The target is a MerR-type helix-turn-helix domain protein from Streptosporangiales, and the binder is an antibody Fv made of a VH and a VL chain.

The target sequence: MSSLPIDDSQAALYTVGQVAAMLSVQQAFLRRLDEHEVVSPRRSPGGQRRYSRHEITLVQYVVRLTDEGMTLAAIRRILELEGELRVAHRRIAELEAELGQASRRRSTR

The starting design: VH: QVQLVQSGAEVKKPGASVKVSCKASGYIGDLSSIHWVRQAPGQGLEWMGYIFPDLGLIKYNEKFKGKATMTSDTSASTAYMELSSLRSDDTAVYYCARLDFDPEYWRIYWGQGTTVTVSS VL: DIVMTQSPSTLSASVGDRVTITCKASQSDIDNLAWYQQKPGKAPKLLISDISSLESGVPSRFSGSGSGTEFTLTISSLQPDDFATYFCQQYSDAPWTFGQGTKLEIK

The site is largely helical. It offers nonpolar surface at target Y14, A21, M22, L23 and I56, among polar residues such as Q18, S24, R53 and Q60. Binder residues always carry VH or VL here, residues without a chain name are the target's, and numbering runs sequentially along each chain. All the structures and outcomes that follow are model predictions, and none comes from an experiment.

What happens if we begin in CDR-H3 with VH F101→N? This candidate scores far below the starting design. The phenylalanine lies against target Q18, A21 and M22, whereas the mutant cannot be placed reliably on the target. A small polar amide is probably a poor cover for this mostly nonpolar patch. The start remains our working design, to be replaced only when a candidate scores above it.

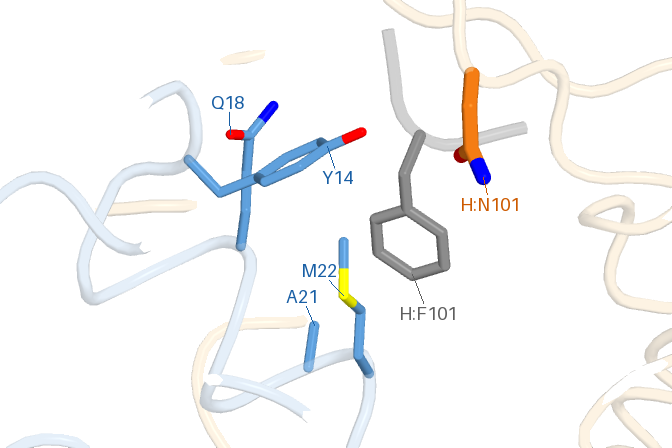
VH F101→N, laid onto the earlier pose, with the old side chain gray, the new one orange, and target Y14, Q18, A21 and M22 blue. In every panel, a dashed line is a polar contact in that particular model; the text counts only contacts that most of the models share.

What about VH P103→S, two residues along? Predicted affinity is lower. The proline rests against target I6, L13 and Y14, and the serine variant yields no trustworthy structure for comparison. Serine offers less nonpolar surface and frees the backbone, and either could account for the loss.

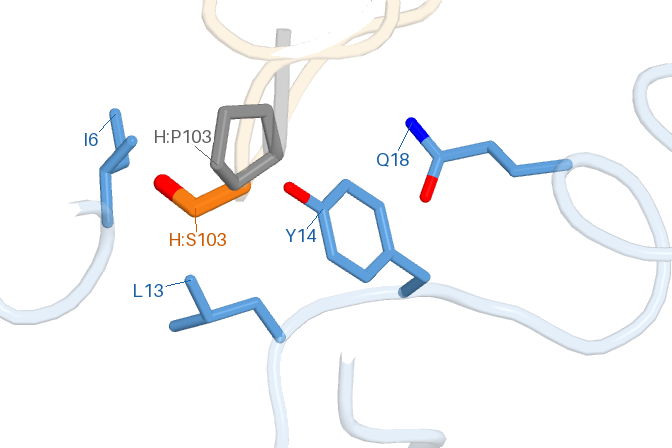
VH P103→S beside target I6, L13, Y14 and Q18.

How does CDR-H2 respond to VH F52→S? The mutation is computed to be unfavorable. The original ring meets target M22, a common pairing of an aromatic group with methionine. The mutant's binding geometry is uncertain, but serine is presumably too short and polar to fill that role.

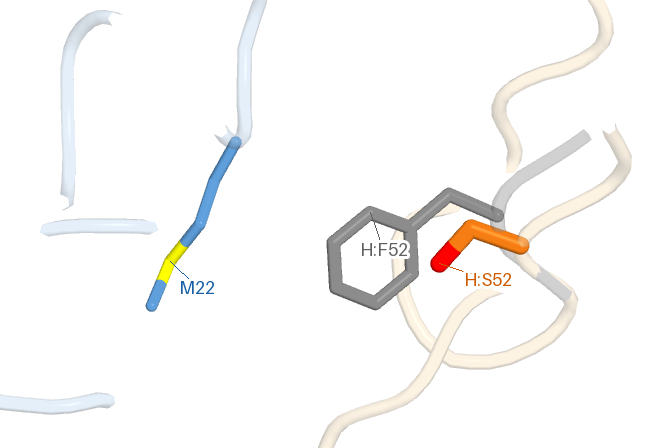
VH F52→S with target M22.

Suppose we make two mutations together, VH L31→Y and VH F101→M? The pair scores above the start and becomes the working design. In CDR-H1, tyrosine keeps the leucine's contacts with target Y14, M22 and R53 and also reaches I56. Methionine holds on to M22 but gives up the phenylalanine's packing with Q18 and A21, and the salt bridge from VH D30 to target R53 disappears. The tyrosine's longer reach is a plausible source of the gain, although this candidate alone cannot separate the two mutations.

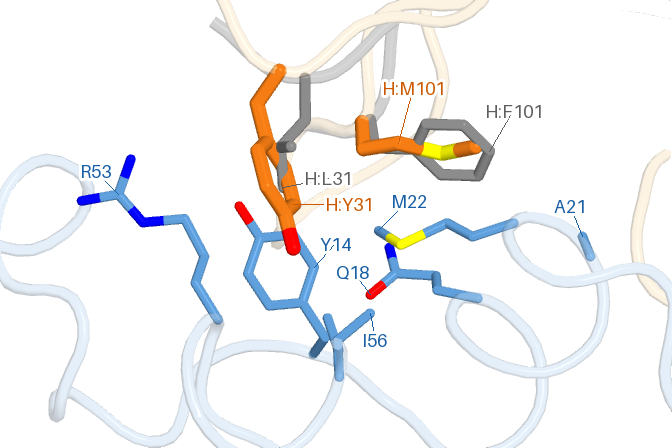
VH L31→Y and VH F101→M among target Y14, Q18, A21, M22, R53 and I56.

Turning to CDR-L3, what does VL D93→L do? It is predicted to be advantageous, and we carry it forward. The aspartate only grazes target Q26, while leucine settles against S24 and V25. Other contacts appear too: VL Q27 hydrogen-bonds to target Q26, VL D29 meets target Q27, and VH W106 meets target G17. Exchanging a charge for a nonpolar side chain seems to let VL sit more closely against this target loop.

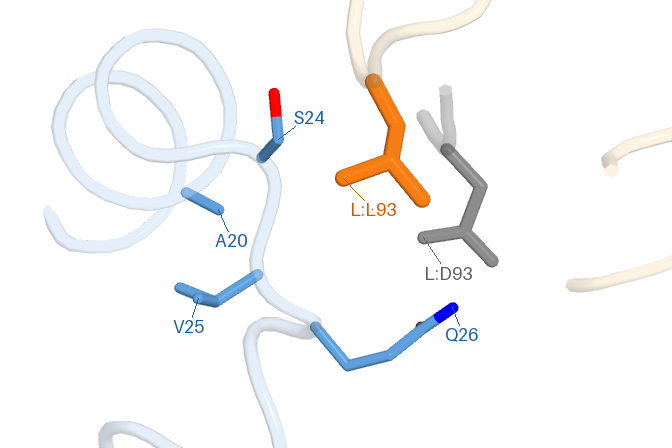
VL D93→L, with the old binder laid onto the new pose, near target A20, S24, V25 and Q26.

What would you expect from VH Y50→V in CDR-H2? Predicted affinity is much lower. The tyrosine hydrogen-bonds to the backbone of target M22 and to S24, and with valine no dependable pose emerges. Valine removes both the hydroxyl and the ring, so this result does not tell us which matters.

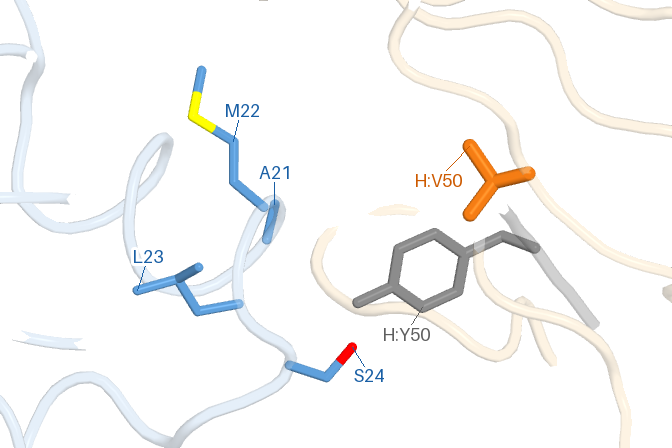
VH Y50→V next to target A21, M22, L23 and S24.

And if VH Y31→L is combined with VH L57→V? This candidate scores far below the working design. Leucine at VH 31 retains target Y14 and M22 but loses R53 and I56. In CDR-H2, VH L57 lies against target L23 and Q60, which the shorter valine merely brushes. The backbone hydrogen bonds from VH L55 to Q60 and from VH D102 to Q18 also go, as does the contact of VH M101 with A21. Shrinking both side chains appears to loosen a broad area, with neither mutation's share isolated.

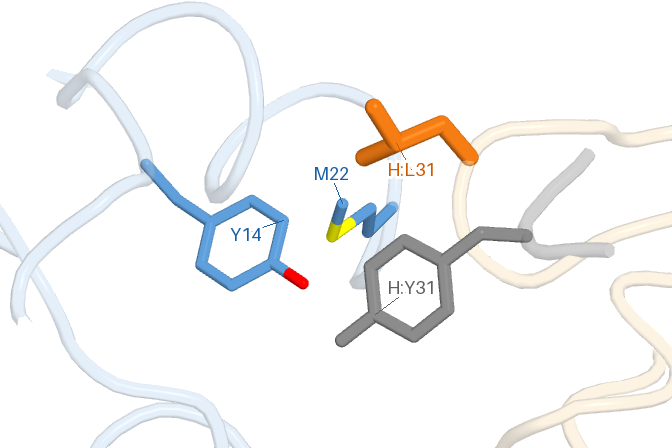
VH Y31→L, with the old binder laid onto the new pose, beside target Y14 and M22.

How does a long, charged side chain fare in VH Y50→R? It is predicted to be severely damaging. Arginine could in principle donate hydrogen bonds where tyrosine meets the target's M22 backbone and S24, but the modelled complex is too uncertain to show any. Taken with the valine result, this suggests that the position needs the shape of an uncharged aromatic ring.

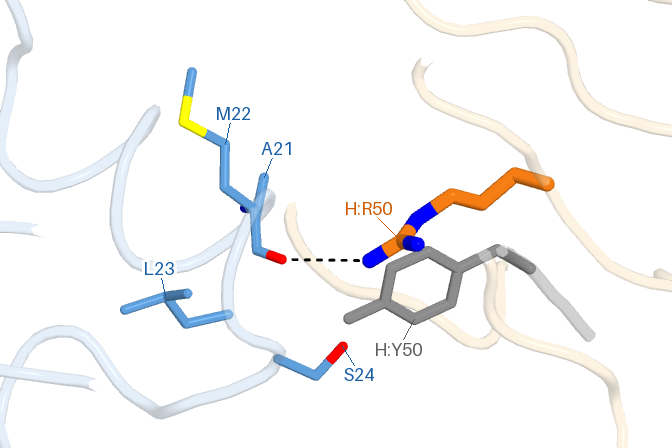
VH Y50→R with target A21, M22, L23 and S24.

What follows from VH P103→L? The mutation is computed to be strongly unfavorable. In the working design the proline sits against target L13, while leucine makes only glancing contact with L13, T15 and Q18. VH L55 loses its backbone hydrogen bond to Q60, and VH M101 its contact with A21. Since a polar and a nonpolar replacement both fall short, proline's compact ring and its restraint on the loop are probably what count.

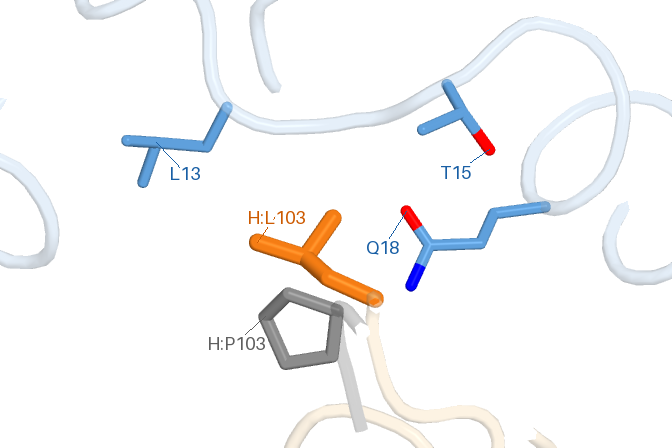
VH P103→L, with the old binder laid onto the new pose, near target L13, T15 and Q18.

What if VH M101→F puts the starting residue back? Predicted affinity is higher, and phenylalanine joins the working design. In this background both side chains contact target Q18, A21 and M22, so the partners alone do not explain the difference. A rigid, flat ring may cover them better than a flexible chain. The result also suggests that VH Y31 drove the gain of the earlier pair.

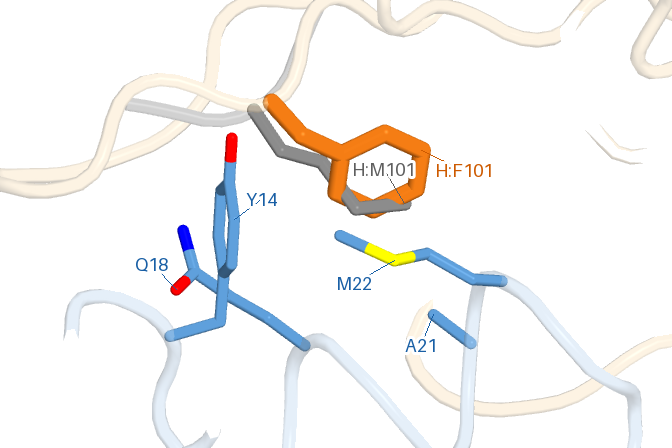
VH M101→F against target Y14, Q18, A21 and M22.

Does adding a hydroxyl, VH F101→Y, change anything? The candidate scores below the working design. Tyrosine keeps target M22 but loses the packing with Q18 and A21. The hydroxyl may need extra room or a polar partner, shifting the ring from the position that phenylalanine takes.

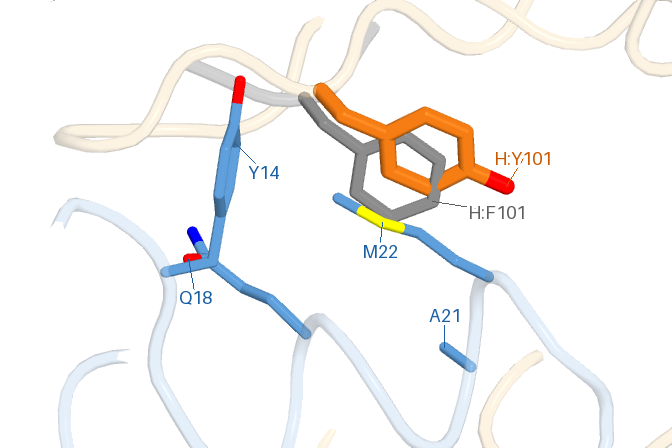
VH F101→Y amid target Y14, Q18, A21 and M22.

What does a larger ring bring in VH F52→W? It is computed to be unfavorable. Tryptophan adds target L23 to the existing M22 contact, but its neighbors rearrange. VH L55 trades I56 for T57 and moves its backbone hydrogen bond from Q60 to R64, while VH F101 loses Q18 and gains a backbone hydrogen bond to Y14. The extra bulk seems to push the interface into a poorer fit. With serine also unfavorable, phenylalanine looks well sized for this spot.

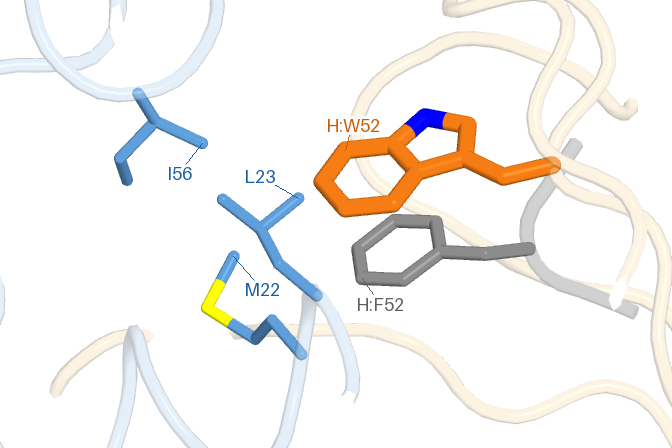
VH F52→W near target M22, L23 and I56.

Back in CDR-L3, how does VL A94→L compare? Predicted affinity is far lower. Leucine presses against target S24, which alanine hardly reaches. However, VL Q27 loses its hydrogen bond to target Q26, and VL D29 loses both its backbone hydrogen bond and its packing with target Q27. The larger side chain may act as a wedge that lifts CDR-L1 away.

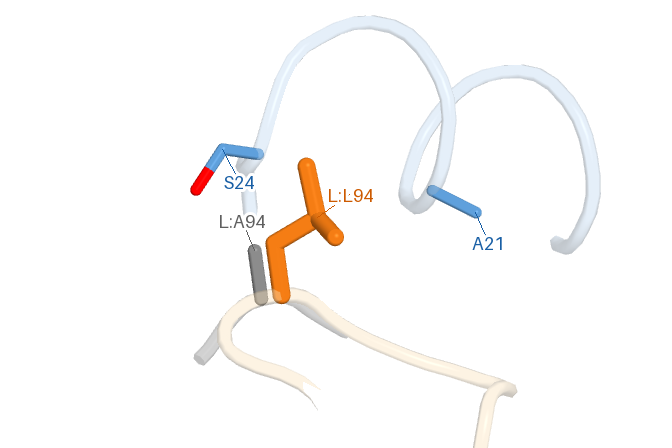
VL A94→L beside target A21 and S24.

What happens when VH Y31→E and VL Q27→K introduce two charges? The combination is predicted to be very damaging. It removes the ring that spans target Y14, M22, R53 and I56, along with the amide that hydrogen-bonds to target Q26. Glutamate might pair with R53, but it would be a poor match for the nonpolar residues nearby. Without a reliable structure or either single mutant, we cannot divide the blame.

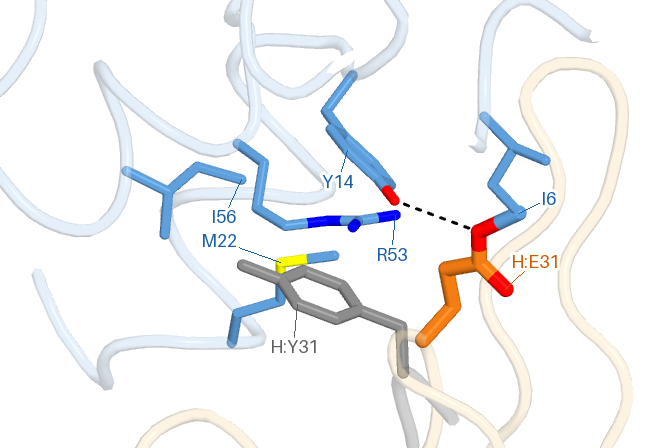
VH Y31→E among target I6, Y14, M22, R53 and I56.

Where does VH K59→H in CDR-H2 land? It scores about level with the working design, which keeps its lysine. That lysine lies along target S24, and histidine only skims it. Neither this contact nor a full positive charge appears to contribute much.

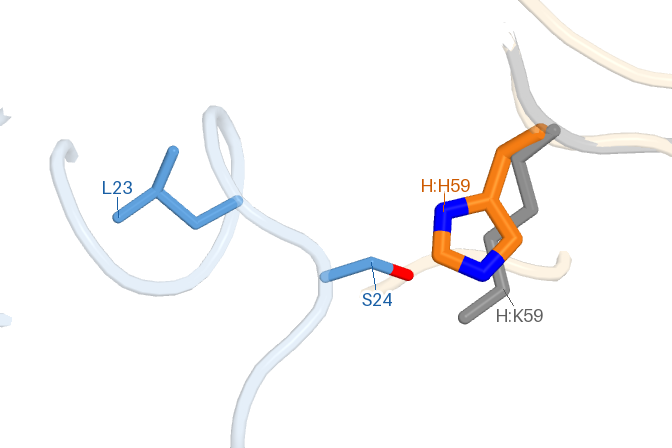
VH K59→H with target L23 and S24.

What about replacing two CDR-H3 aromatics, through VH Y105→Q and VH W106→K? The pair is predicted to be tolerated, with no clear gain, and is not carried forward. The tyrosine has only a faint contact with target Q18, and glutamine has no steady one. The tryptophan covers Q18 and A21, which lysine scarcely meets, while VL L93 picks up target Q26. These rings seem dispensable, though the added contact could mask a cost.

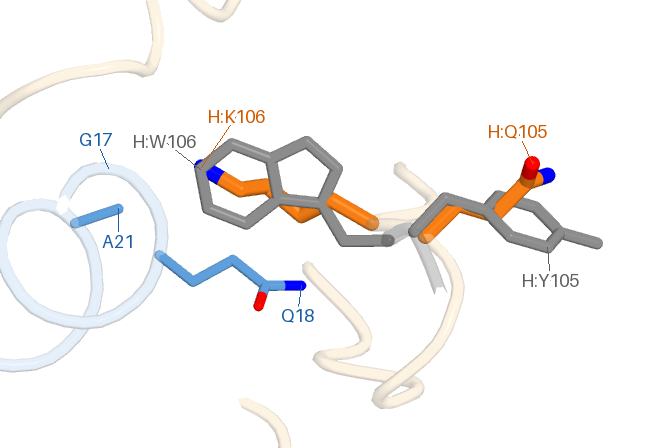
VH Y105→Q and VH W106→K near target G17, Q18 and A21.

How do VL D31→I and VL A94→T do together? They score far below the working design. Isoleucine forfeits the aspartate's hydrogen bond to target Q27 and lies only loosely by that residue and G17. Threonine gains a hydrogen bond to target S24, yet VL Q27 and VL D29 lose the same contacts as they do with VL A94→L. That echo hints at crowding at VL 94, but the change at VL 31 could matter as much.

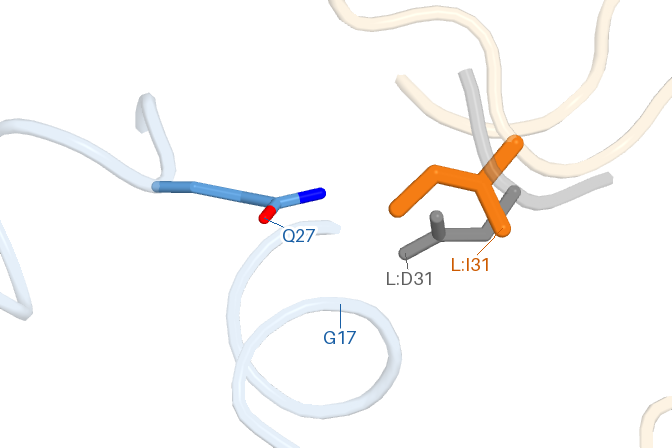
VL D31→I beside target G17 and Q27.

What comes of pairing VH Y50→F with VH D102→N? Predicted affinity is essentially unchanged, and the working design stays as it is. Phenylalanine gives up the hydrogen bonds to the target's M22 backbone and S24 but still leans on S24. Asparagine preserves the backbone hydrogen bond to Q18, which needs no side-chain charge. Unless the two mutations offset each other, the ring at VH 50 matters more than its hydroxyl, in keeping with the valine and arginine results.

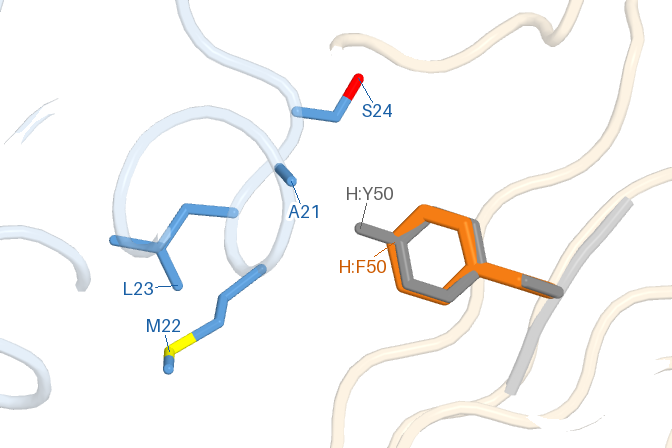
VH Y50→F alongside target A21, M22, L23 and S24.

The best design overall is the working design left by VH M101→F. It differs from the start by VH L31→Y and VL D93→L, scores far above it, and has a confidently predicted interface.

Its sequence: VH: QVQLVQSGAEVKKPGASVKVSCKASGYIGDYSSIHWVRQAPGQGLEWMGYIFPDLGLIKYNEKFKGKATMTSDTSASTAYMELSSLRSDDTAVYYCARLDFDPEYWRIYWGQGTTVTVSS VL: DIVMTQSPSTLSASVGDRVTITCKASQSDIDNLAWYQQKPGKAPKLLISDISSLESGVPSRFSGSGSGTEFTLTISSLQPDDFATYFCQQYSLAPWTFGQGTKLEIK

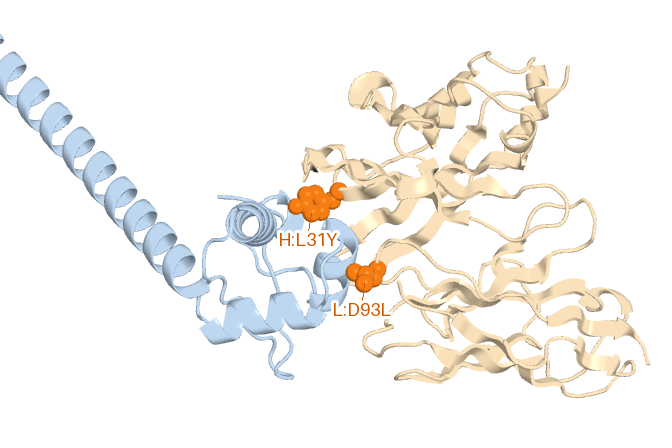
The whole final complex, with the target pale blue, the binder pale orange, and VH Y31 and VL L93 as orange spheres.

So what does this target want from a binder? The predictions favor aromatic rings gathered around target M22: tyrosine at VH 31 reaching toward I56, phenylalanine at VH 52 and VH 101, and tyrosine, or probably phenylalanine, at VH 50. Around that core they favor proline at VH 103 against target I6, L13 and Y14, and leucine at VL 93 against S24 and V25. They also favor a small residue at VL 94 and keeping the polar CDR-L1 contacts with target Q26 and Q27. The leucines at VH 55 and VH 57 cover target I56, Q60 and L23 in the model, though neither is tested alone.

There appears to be more freedom at VH 59, 102, 105 and 106. The changes to avoid, by these predictions, are small or charged replacements for the core rings, loss of the proline, and extra bulk at VH 52, VH 101 or VL 94, where a larger side chain can cost contacts that the smaller one allows.